# Designing a minibinder for a Micromonosporaceae protein

The target is a pyridoxamine 5'-phosphate oxidase N-terminal domain-containing protein from Micromonosporaceae.

Target sequence: MTDEITVQARALLAANRYAVIGTATPGGAPWVSPLYVVVPDLDTVLWLSRPTSRHSELIAANDRIAVTVFDSTVPMGGATAFYALATAGLCPDADLPGLLATFSAHSAAHGFPTWRLEQVTGDAPLRLYRAAITEAWLLPAEDGPERRIPLRPGV

Starting binder: MTERERVANFMISFAREMLEEVEKGGSPKDIEDAKFMLEIIEAFKNGEDTSEMIKELLGSVEDPEVKELARIVAFIIFFFYQ

This is the structural model for those sequences.
Amino acid sequence: MTDEITVQARALLAANRYAVIGTATPGGAPWVSPLYVVVPDLDTVLWLSRPTSRHSELIAANDRIAVTVFDSTVPMGGATAFYALATAGLCPDADLPGLLATFSAHSAAHGFPTWRLEQVTGDAPLRLYRAAITEAWLLPAEDGPERRIPLRPGV
Amino acid sequence: MTERERVANFMISFAREMLEEVEKGGSPKDIEDAKFMLEIIEAFKNGEDTSEMIKELLGSVEDPEVKELARIVAFIIFFFYQ
């Protein structure tokens, strides 16, 4: 059953190209990174990064991340927000062709470049990262329910 | 070799392939754009600011394949500094 909250979450994710990814050291010291992401469904977050970037090194040491997406340009009270907890890492080789194709298709719809395998493998400086969403919520605008509404409950 | 040099050399490899392709059958404009893309990558390799050059190339490029590769170059450079 697709409900109104799921529709709103998908619309928010489709309208916003960037997420804030929260990372932390194993000891809990936080870092946040605004990253261009693709969220093809409510299970998966995809992005490109250098493995040598700070957030990538943090993920290598602690794969637990948080994700948020929101439109900062709307008036107070009109904002919705997507929240997720996820585990992140390099996209496994077996999944890479399919997930890269998904990443590229969504990117093209937003006017961003598409990517070939040789541009994210071997000597390439960038890699495709995948986060598996474990929990997600939508906070509706002020005229909706006054709480974060779970997405994909009981999955 | 520095990470900047590795990133630049990676981009040079496919930008040179694009130049070879457009030299075989592309317009003079396409050849000019592919050469300018290589100039941008070389400027990046040397630590020079490329932002105005990237704007110029992306604003004028016409061939879809050259444009797509120019966008990849711009993306790689942008995220090198993130």
């Amino acid at each position: 059953m697709t409900d109104e909250i799921t529709v709103q979450a998908r619309a928010l994710l489709a309208a916003n190209r960037y997420a804030v990814i929260g990372t932390a050291t194993p000891g809990g010291a936080p870092w946040v990174s605004p990253l261009y992401v693709v969220v093809p469904d409510l299970d998966t977050v995809l992005w490109l990064s250098r493995p040598t970037s700070r957030h990538s090194e943090l993920i290598a040491a602690n794969d637990r991340i948080a994700v948020t997406v929101f439109d900062s340009t709307v008036p107070m009270g009109g904002a919705t927000a997507f929240y997720a907890l996820a585990t992140a890492g390099l996209c496994p080789d077996a999944d890479l062709p399919g997930l890269l194709a998904t990443f590229s298709a969504h990117s093209a719809a937003h006017g961003f470049p598409t990517w070939r395998l040789e541009q994210v493998t071997g000597d390439a400086p960038l890699r495709l990262y995948r986060a598996a969403i474990t929990e997600a919520w939508l906070l509706p605008a002020e005229d909706g329910p006054e709480r974060r509404i779970p997405l994909r409950p009981g999955v | 070799m520095t990470e900047r040099e590795r990133v630049a050399n990676f981009m040079i490899s496919f930008a040179r392939e694009m130049l070879e392709e457009v030299e075989k059958g592309g317009s003079p404009k396409d050849i000019e754009d592919a050469k300018f893309m290589l100039e941008i990558i070389e400027a990046f390799k040397n630590g020079e600011d490329t932002s105005e050059m990237i704007k110029e190339l992306l604003g004028s490029v016409e061939d879809p394949e050259v444009k797509e590769l120019a966008r990849i170059v711009a993306f790689i450079i942008f995220f090198f500094y993130q």

All structures and outcomes here are model predictions, untested by experiment.

## Round 1

Q: The binder's E68, in helix 4, rests against target P113 and hydrogen bonds to target T114, including its backbone. What does E to D at position 68 do?

A: Predicted affinity falls, and the starting design stays. The binder cannot be placed reliably, so its new contacts are unknown. Aspartate keeps the charge on a shorter side chain, which may suit T114 poorly.

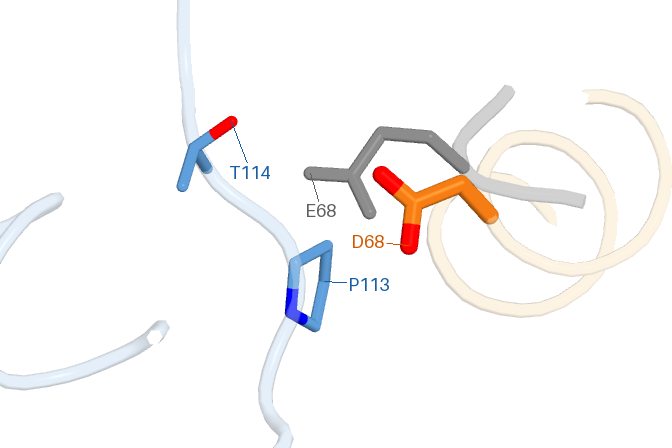
E to D at position 68, with the old side chain in gray, the new in orange, and target P113 and T114 in blue. Throughout, dashed lines are the polar contacts of just the one model drawn; only those that persist from model to model count as bonds in the text.

## Round 2

Q: Binder I72 lies against target P113 and W115, while the backbones of binder F79 and F80 hydrogen bond to target R50. What follows from combining I to Y at position 72, F to W at position 79 and F to Q at position 80?

A: The combination is predicted to be strongly deleterious and is dropped. No dependable bound structure emerges. Crowding by the larger rings is possible, but no single change can be blamed.

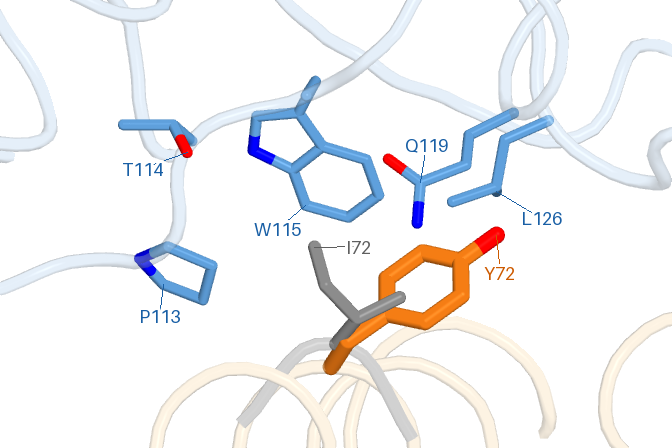
I to Y at position 72, near target P113, W115 and Q119.

## Round 3

Q: In helix 1, binder E3 forms a salt bridge with target R50 and both touches and hydrogen bonds to target T52. How does E to Y at position 3 fare?

A: It is far inferior by the score, so E3 stays. The binder's placement becomes uncertain. Tyrosine is bulky and uncharged, so losing the pairing with R50 is a plausible cause.

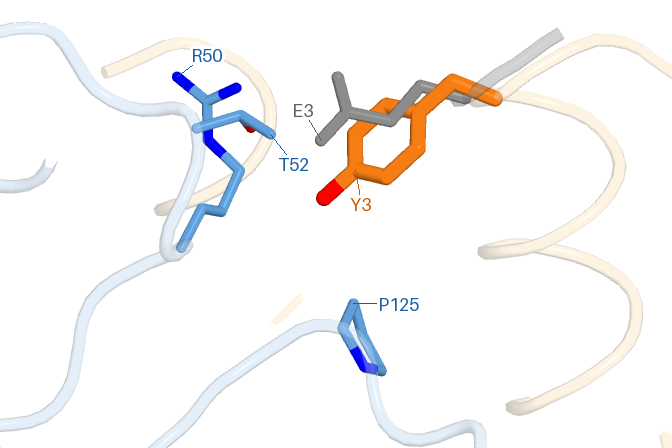
E to Y at position 3, beside target R50, T52 and P125.

## Round 4

Q: Binder E68 still touches target P113 and hydrogen bonds to target T114. What is the effect of E to L at position 68?

A: Predicted affinity falls sharply, and the change is discarded. There is no trustworthy complex to inspect, but leucine's side chain cannot form hydrogen bonds, which probably matters beside T114.

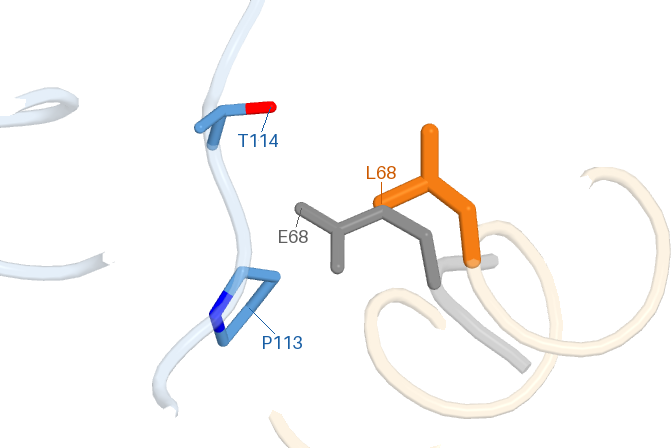
E to L at position 68, with target P113 and T114.

## Round 5

Q: Starting again from binder E68 and its contacts with target P113 and T114, what does E to N at position 68 bring?

A: Predicted affinity rises greatly, making this the best design so far. N68 keeps the P113 contact and the hydrogen bonds to T114. Binder F75 gains contact with target L48, and binder R71 shifts its packing from target F112 to G111.

The contacts at position 68 are of the same kinds as before, so they do not explain the gain. Since the similarly sized aspartate fares poorly, the advantage may lie in a neutral amide, which can both donate and accept hydrogen bonds.

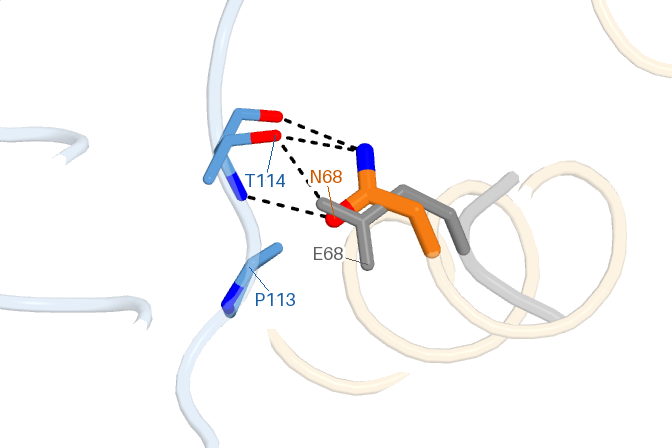
E to N at position 68, with target P113 and T114.

## Round 6

Q: In the design carrying N68, the binder's F10 in helix 1 lies against target Q119, A124 and P125. How does F to W at position 10 compare?

A: The change is predicted to be beneficial and is carried forward. W10 keeps those contacts and also reaches target D123. Its larger ring likely covers more of this target loop.

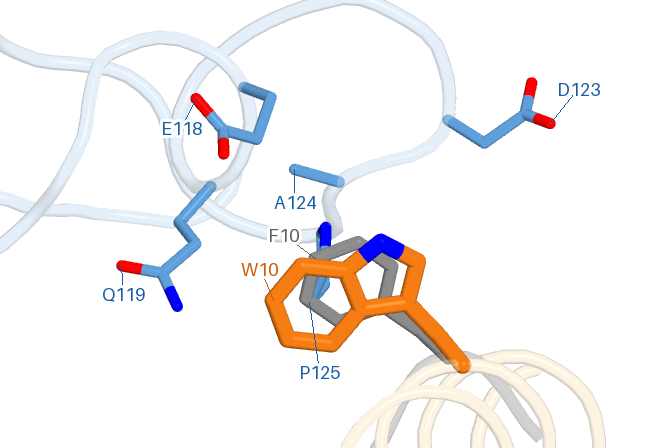
F to W at position 10, near target Q119, D123, A124 and P125.

## Round 7

Q: Binder F75, in helix 4, nestles among target Y36, L48, F112, P113, W115 and L126. What happens with F to L at position 75?

A: The variant is inferior by the score, and F75 stays. L75 reaches only P113. Elsewhere, binder R6 gains a hydrogen bond to the backbone of target D123, and binder E17 a salt bridge with target R116. Binder I76 trades target W115 for P125, and binder F79 loses target Y18. Leucine seems too small to fill this hydrophobic pocket.

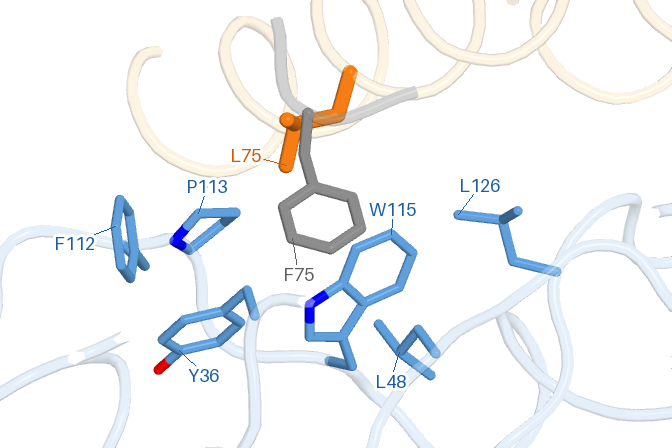
F to L at position 75, among target Y36, L48, F112, P113, W115 and L126.

## Round 8

Q: Binder F14, in helix 1, leans on target Q119. What results from F to E at position 14?

A: Predicted affinity rises, and E14 joins N68 and W10 in the best design so far. It forms a salt bridge with target R116 and a hydrogen bond to Q119. This polar patch probably suits a carboxylate better than a nonpolar ring.

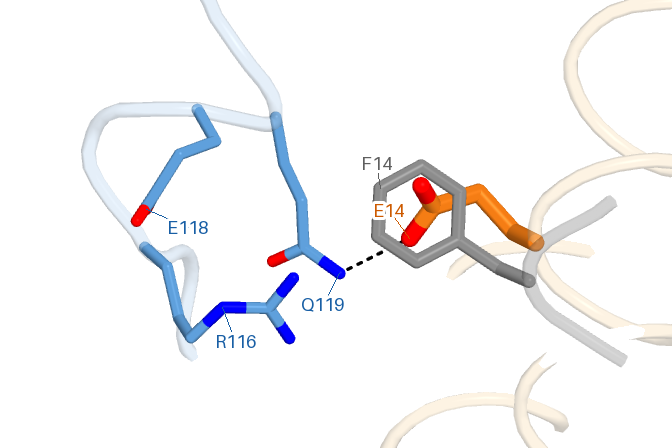
F to E at position 14, with target R116, E118 and Q119.

## Round 9

Q: Binder E3 engages target R50 and T52, and binder F75 fills its pocket. Binder R71, in helix 4, touches target G111 and P113 and hydrogen bonds to the G111 backbone. What do E to I at position 3, R to E at position 71 and F to W at position 75 do together?

A: Predicted affinity falls steeply, and none is kept. I3 only grazes R50 and T52, E71 retains just P113, and W75 misses target L48 and L126. Binder I76 also loses target W115, and binder F80 its packing against R50. Lost polar bonds and a poorer pocket fit may both contribute, but their shares cannot be separated.

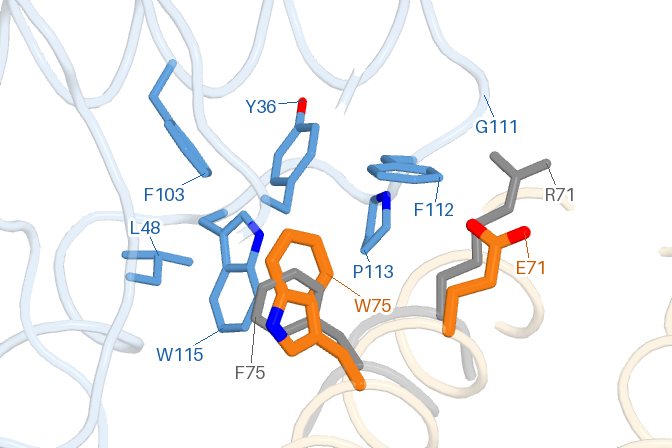
F to W at position 75 and R to E at position 71, near target Y36, L48, G111, F112, P113 and W115.

## Round 10

Q: Binder R71 lies along target G111 and P113, hydrogen bonding to the G111 backbone. What does R to Q at position 71 do?

A: It is predicted to be neutral, so R71 remains. Q71 preserves the hydrogen bond and the P113 contact. Binder F75 loses P113, while binder Q82 gains a hydrogen bond to the backbone of target P34. A hydrogen bond donor appears sufficient at position 71, with or without a positive charge.

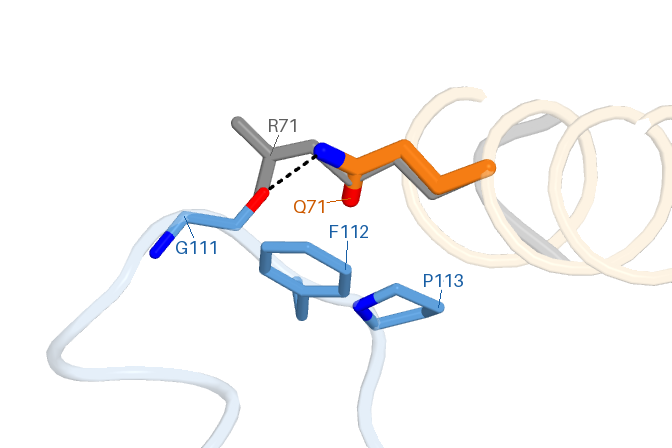
R to Q at position 71, beside target G111, F112 and P113.

## Round 11

Q: The binder's terminal Q82 only brushes target L35, S53 and H55. How does Q to R at position 82 fare?

A: Predicted affinity holds about steady, and the change is not adopted. R82 hydrogen bonds to the backbone of target P34, and binder F79 gains contact with target Y36. A bond at a chain end may add little because of mobility and competition from water.

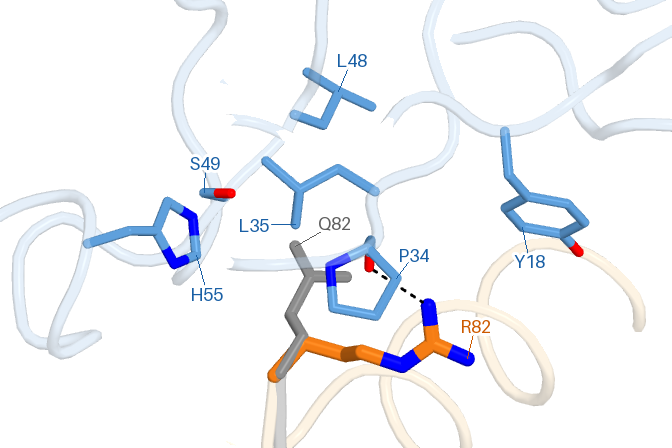
Q to R at position 82, near target P34, L35 and H55.

## Round 12

Q: Binder R6, in helix 1, has no consistent contact with the target. What comes of R to I at position 6?

A: The two designs are about level by the score, and R6 stays. I6 makes no lasting contact either, although binder Q82 gains a hydrogen bond to the backbone of target P34. Position 6 probably contributes little to the interface.

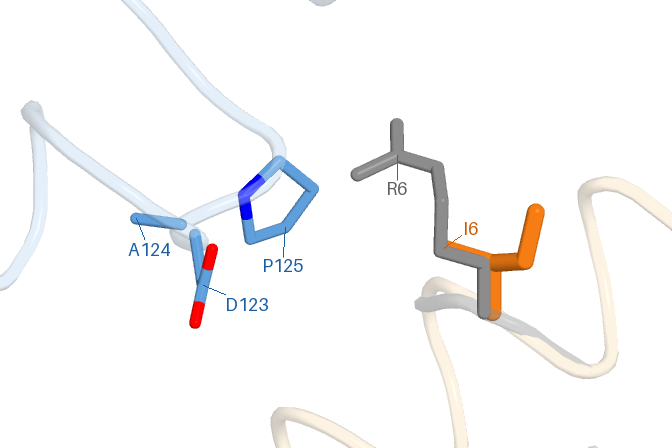
R to I at position 6, with target D123, A124 and P125.

## Round 13

Q: Binder I72, in helix 4, sits against target P113 and W115. What is the effect of I to W at position 72?

A: The change is predicted to be highly deleterious and is rejected. W72 keeps both contacts and adds target Q119, while binder R6 gains contacts with target D123 and P125. However, binder W10 loses D123, binder E14 loses its hydrogen bond to Q119, and binder N68 loses P113. The bulky ring likely wedges its neighbors out of place.

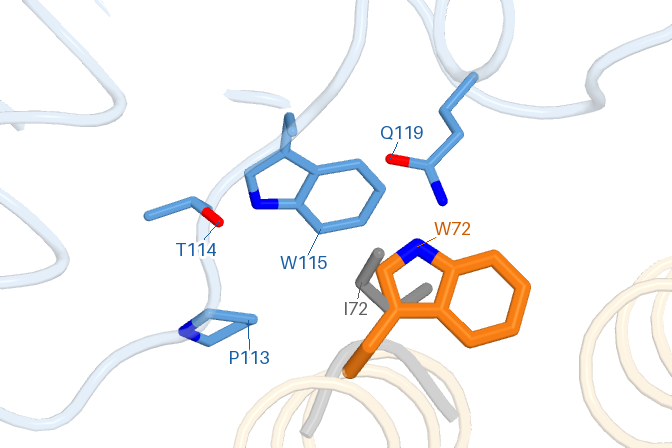
I to W at position 72, near target P113, W115 and Q119.

## Round 14

Q: Binder N68 touches target P113 and T114 and hydrogen bonds to the latter. How does N to I at position 68 compare?

A: Predicted affinity falls, so N68 is retained. I68 makes only glancing contact with these residues. Binder E14 loses its hydrogen bond to target Q119, and binder R71 and I76 lose packing against target G111 and W115, respectively. As with leucine, the missing hydrogen bonds to T114 are the likely cause.

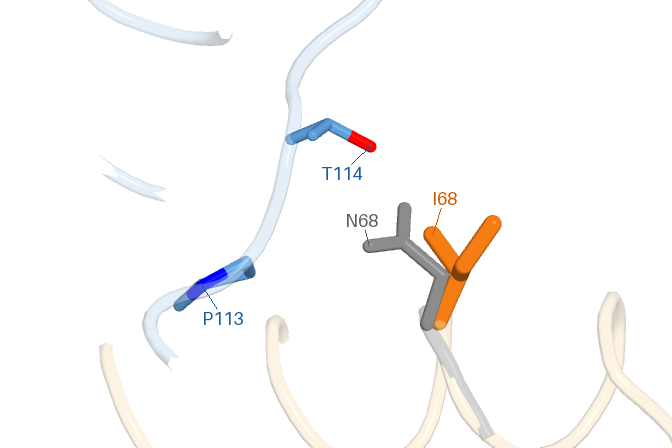
N to I at position 68, with target P113 and T114.

## Round 15

Q: Binder Q82 is in light contact with target L35, S53 and H55. What does Q to D at position 82 bring?

A: The predicted effect is neutral, and the best design so far is unchanged. D82 skims the same residues plus target R50 and R54. It forms no salt bridge with either arginine, which may be why its charge matters little.

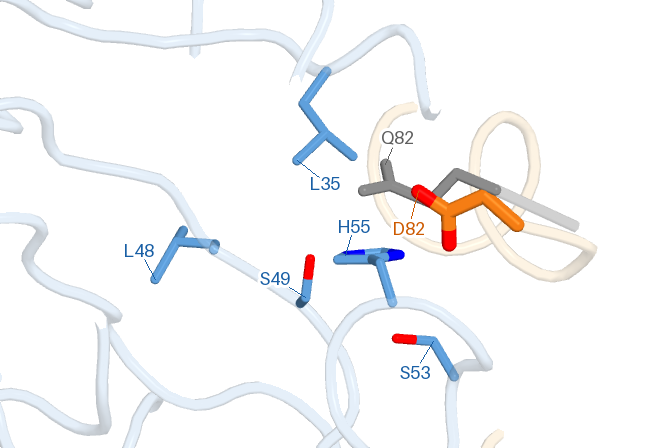
Q to D at position 82, near target L35, S53 and H55.

## Round 16

Q: Late in helix 4, binder F78 has no stable target contact and binder F79 rests on target Y18. Just beyond, binder Q82 brushes target L35, S53 and H55. What follows from F to W at position 78, F to A at position 79 and Q to V at position 82?

A: The combination is superior by the score, and all three changes are kept. W78 lies against Y18 and L35. A79 touches target L126, and its backbone hydrogen bonds to target R50. V82 only grazes target P34, L35 and H55, while binder I76 gains target P125. A small residue at 79 may let the helix settle closer as W78 takes over Y18, but no change is tested alone.

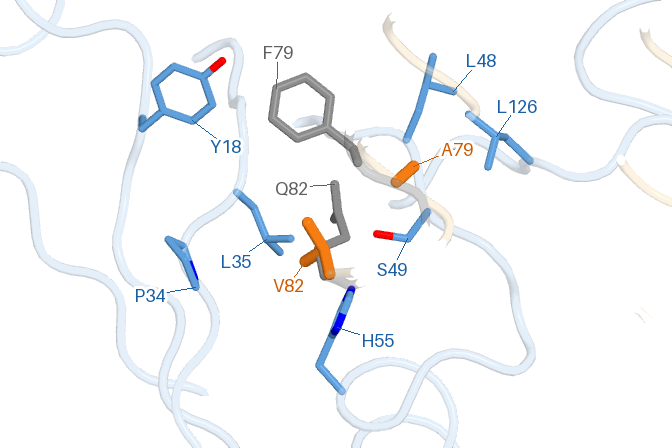
Q to V at position 82 and F to A at position 79, near target Y18, P34, L35, H55 and L126.

## Round 17

Q: Binder I76, in helix 4, now meets target W115, P125 and L126. What happens with I to V at position 76?

A: Predicted affinity is about the same, and I76 stays. V76 keeps W115 and L126 but loses P125, suggesting that this last contact is dispensable here.

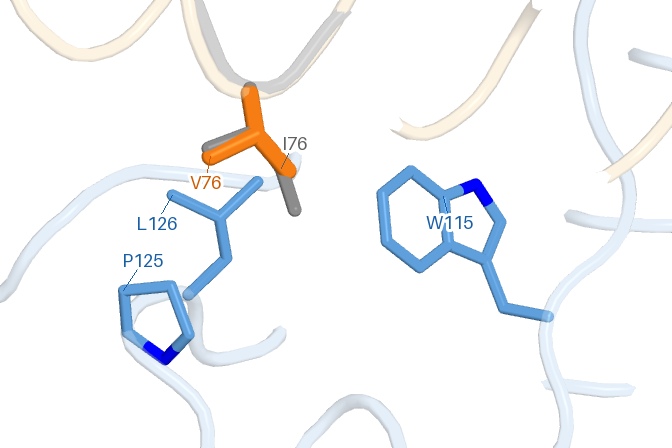
I to V at position 76, beside target W115, P125 and L126.

## The best design overall

The design from round 16 is best, and far superior to the start by the score. It differs from the start in carrying W10, E14, N68, W78, A79 and V82, and its interface is predicted with confidence.

Final binder: MTERERVANWMISEAREMLEEVEKGGSPKDIEDAKFMLEIIEAFKNGEDTSEMIKELLGSVEDPEVKNLARIVAFIIWAFYV

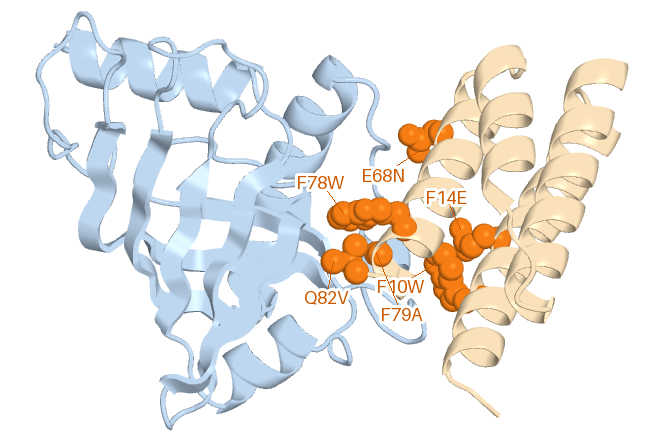
The whole final complex, with the target in pale blue, the binder in pale orange, and side chains that differ from the start as orange spheres.

## What this target wants from a binder

The predictions favor a closely fitted hydrophobic center on binder helix 4: phenylalanine at 75 in the pocket around target Y36, L48 and W115, isoleucine at 72, and isoleucine or valine at 76. Binder W78, A79 and V82 are favored as a set. On helix 1, V7 and a large aromatic at 10 cover the target loop around P125.

Around that center, they favor matched polar groups: glutamate at 3 for target R50 and T52, glutamate at 14 for target R116 and Q119, and a donor such as arginine or glutamine at 71 for the target's G111 backbone. Asparagine at 68, facing target T114, gives the largest predicted gain. Binder positions 6 and 82 tolerate the replacements tried.

The predictions argue against acidic or aliphatic side chains at binder position 68, tyrosine at 3, the bulk of tryptophan at 72, and trading the ring at 75 for leucine.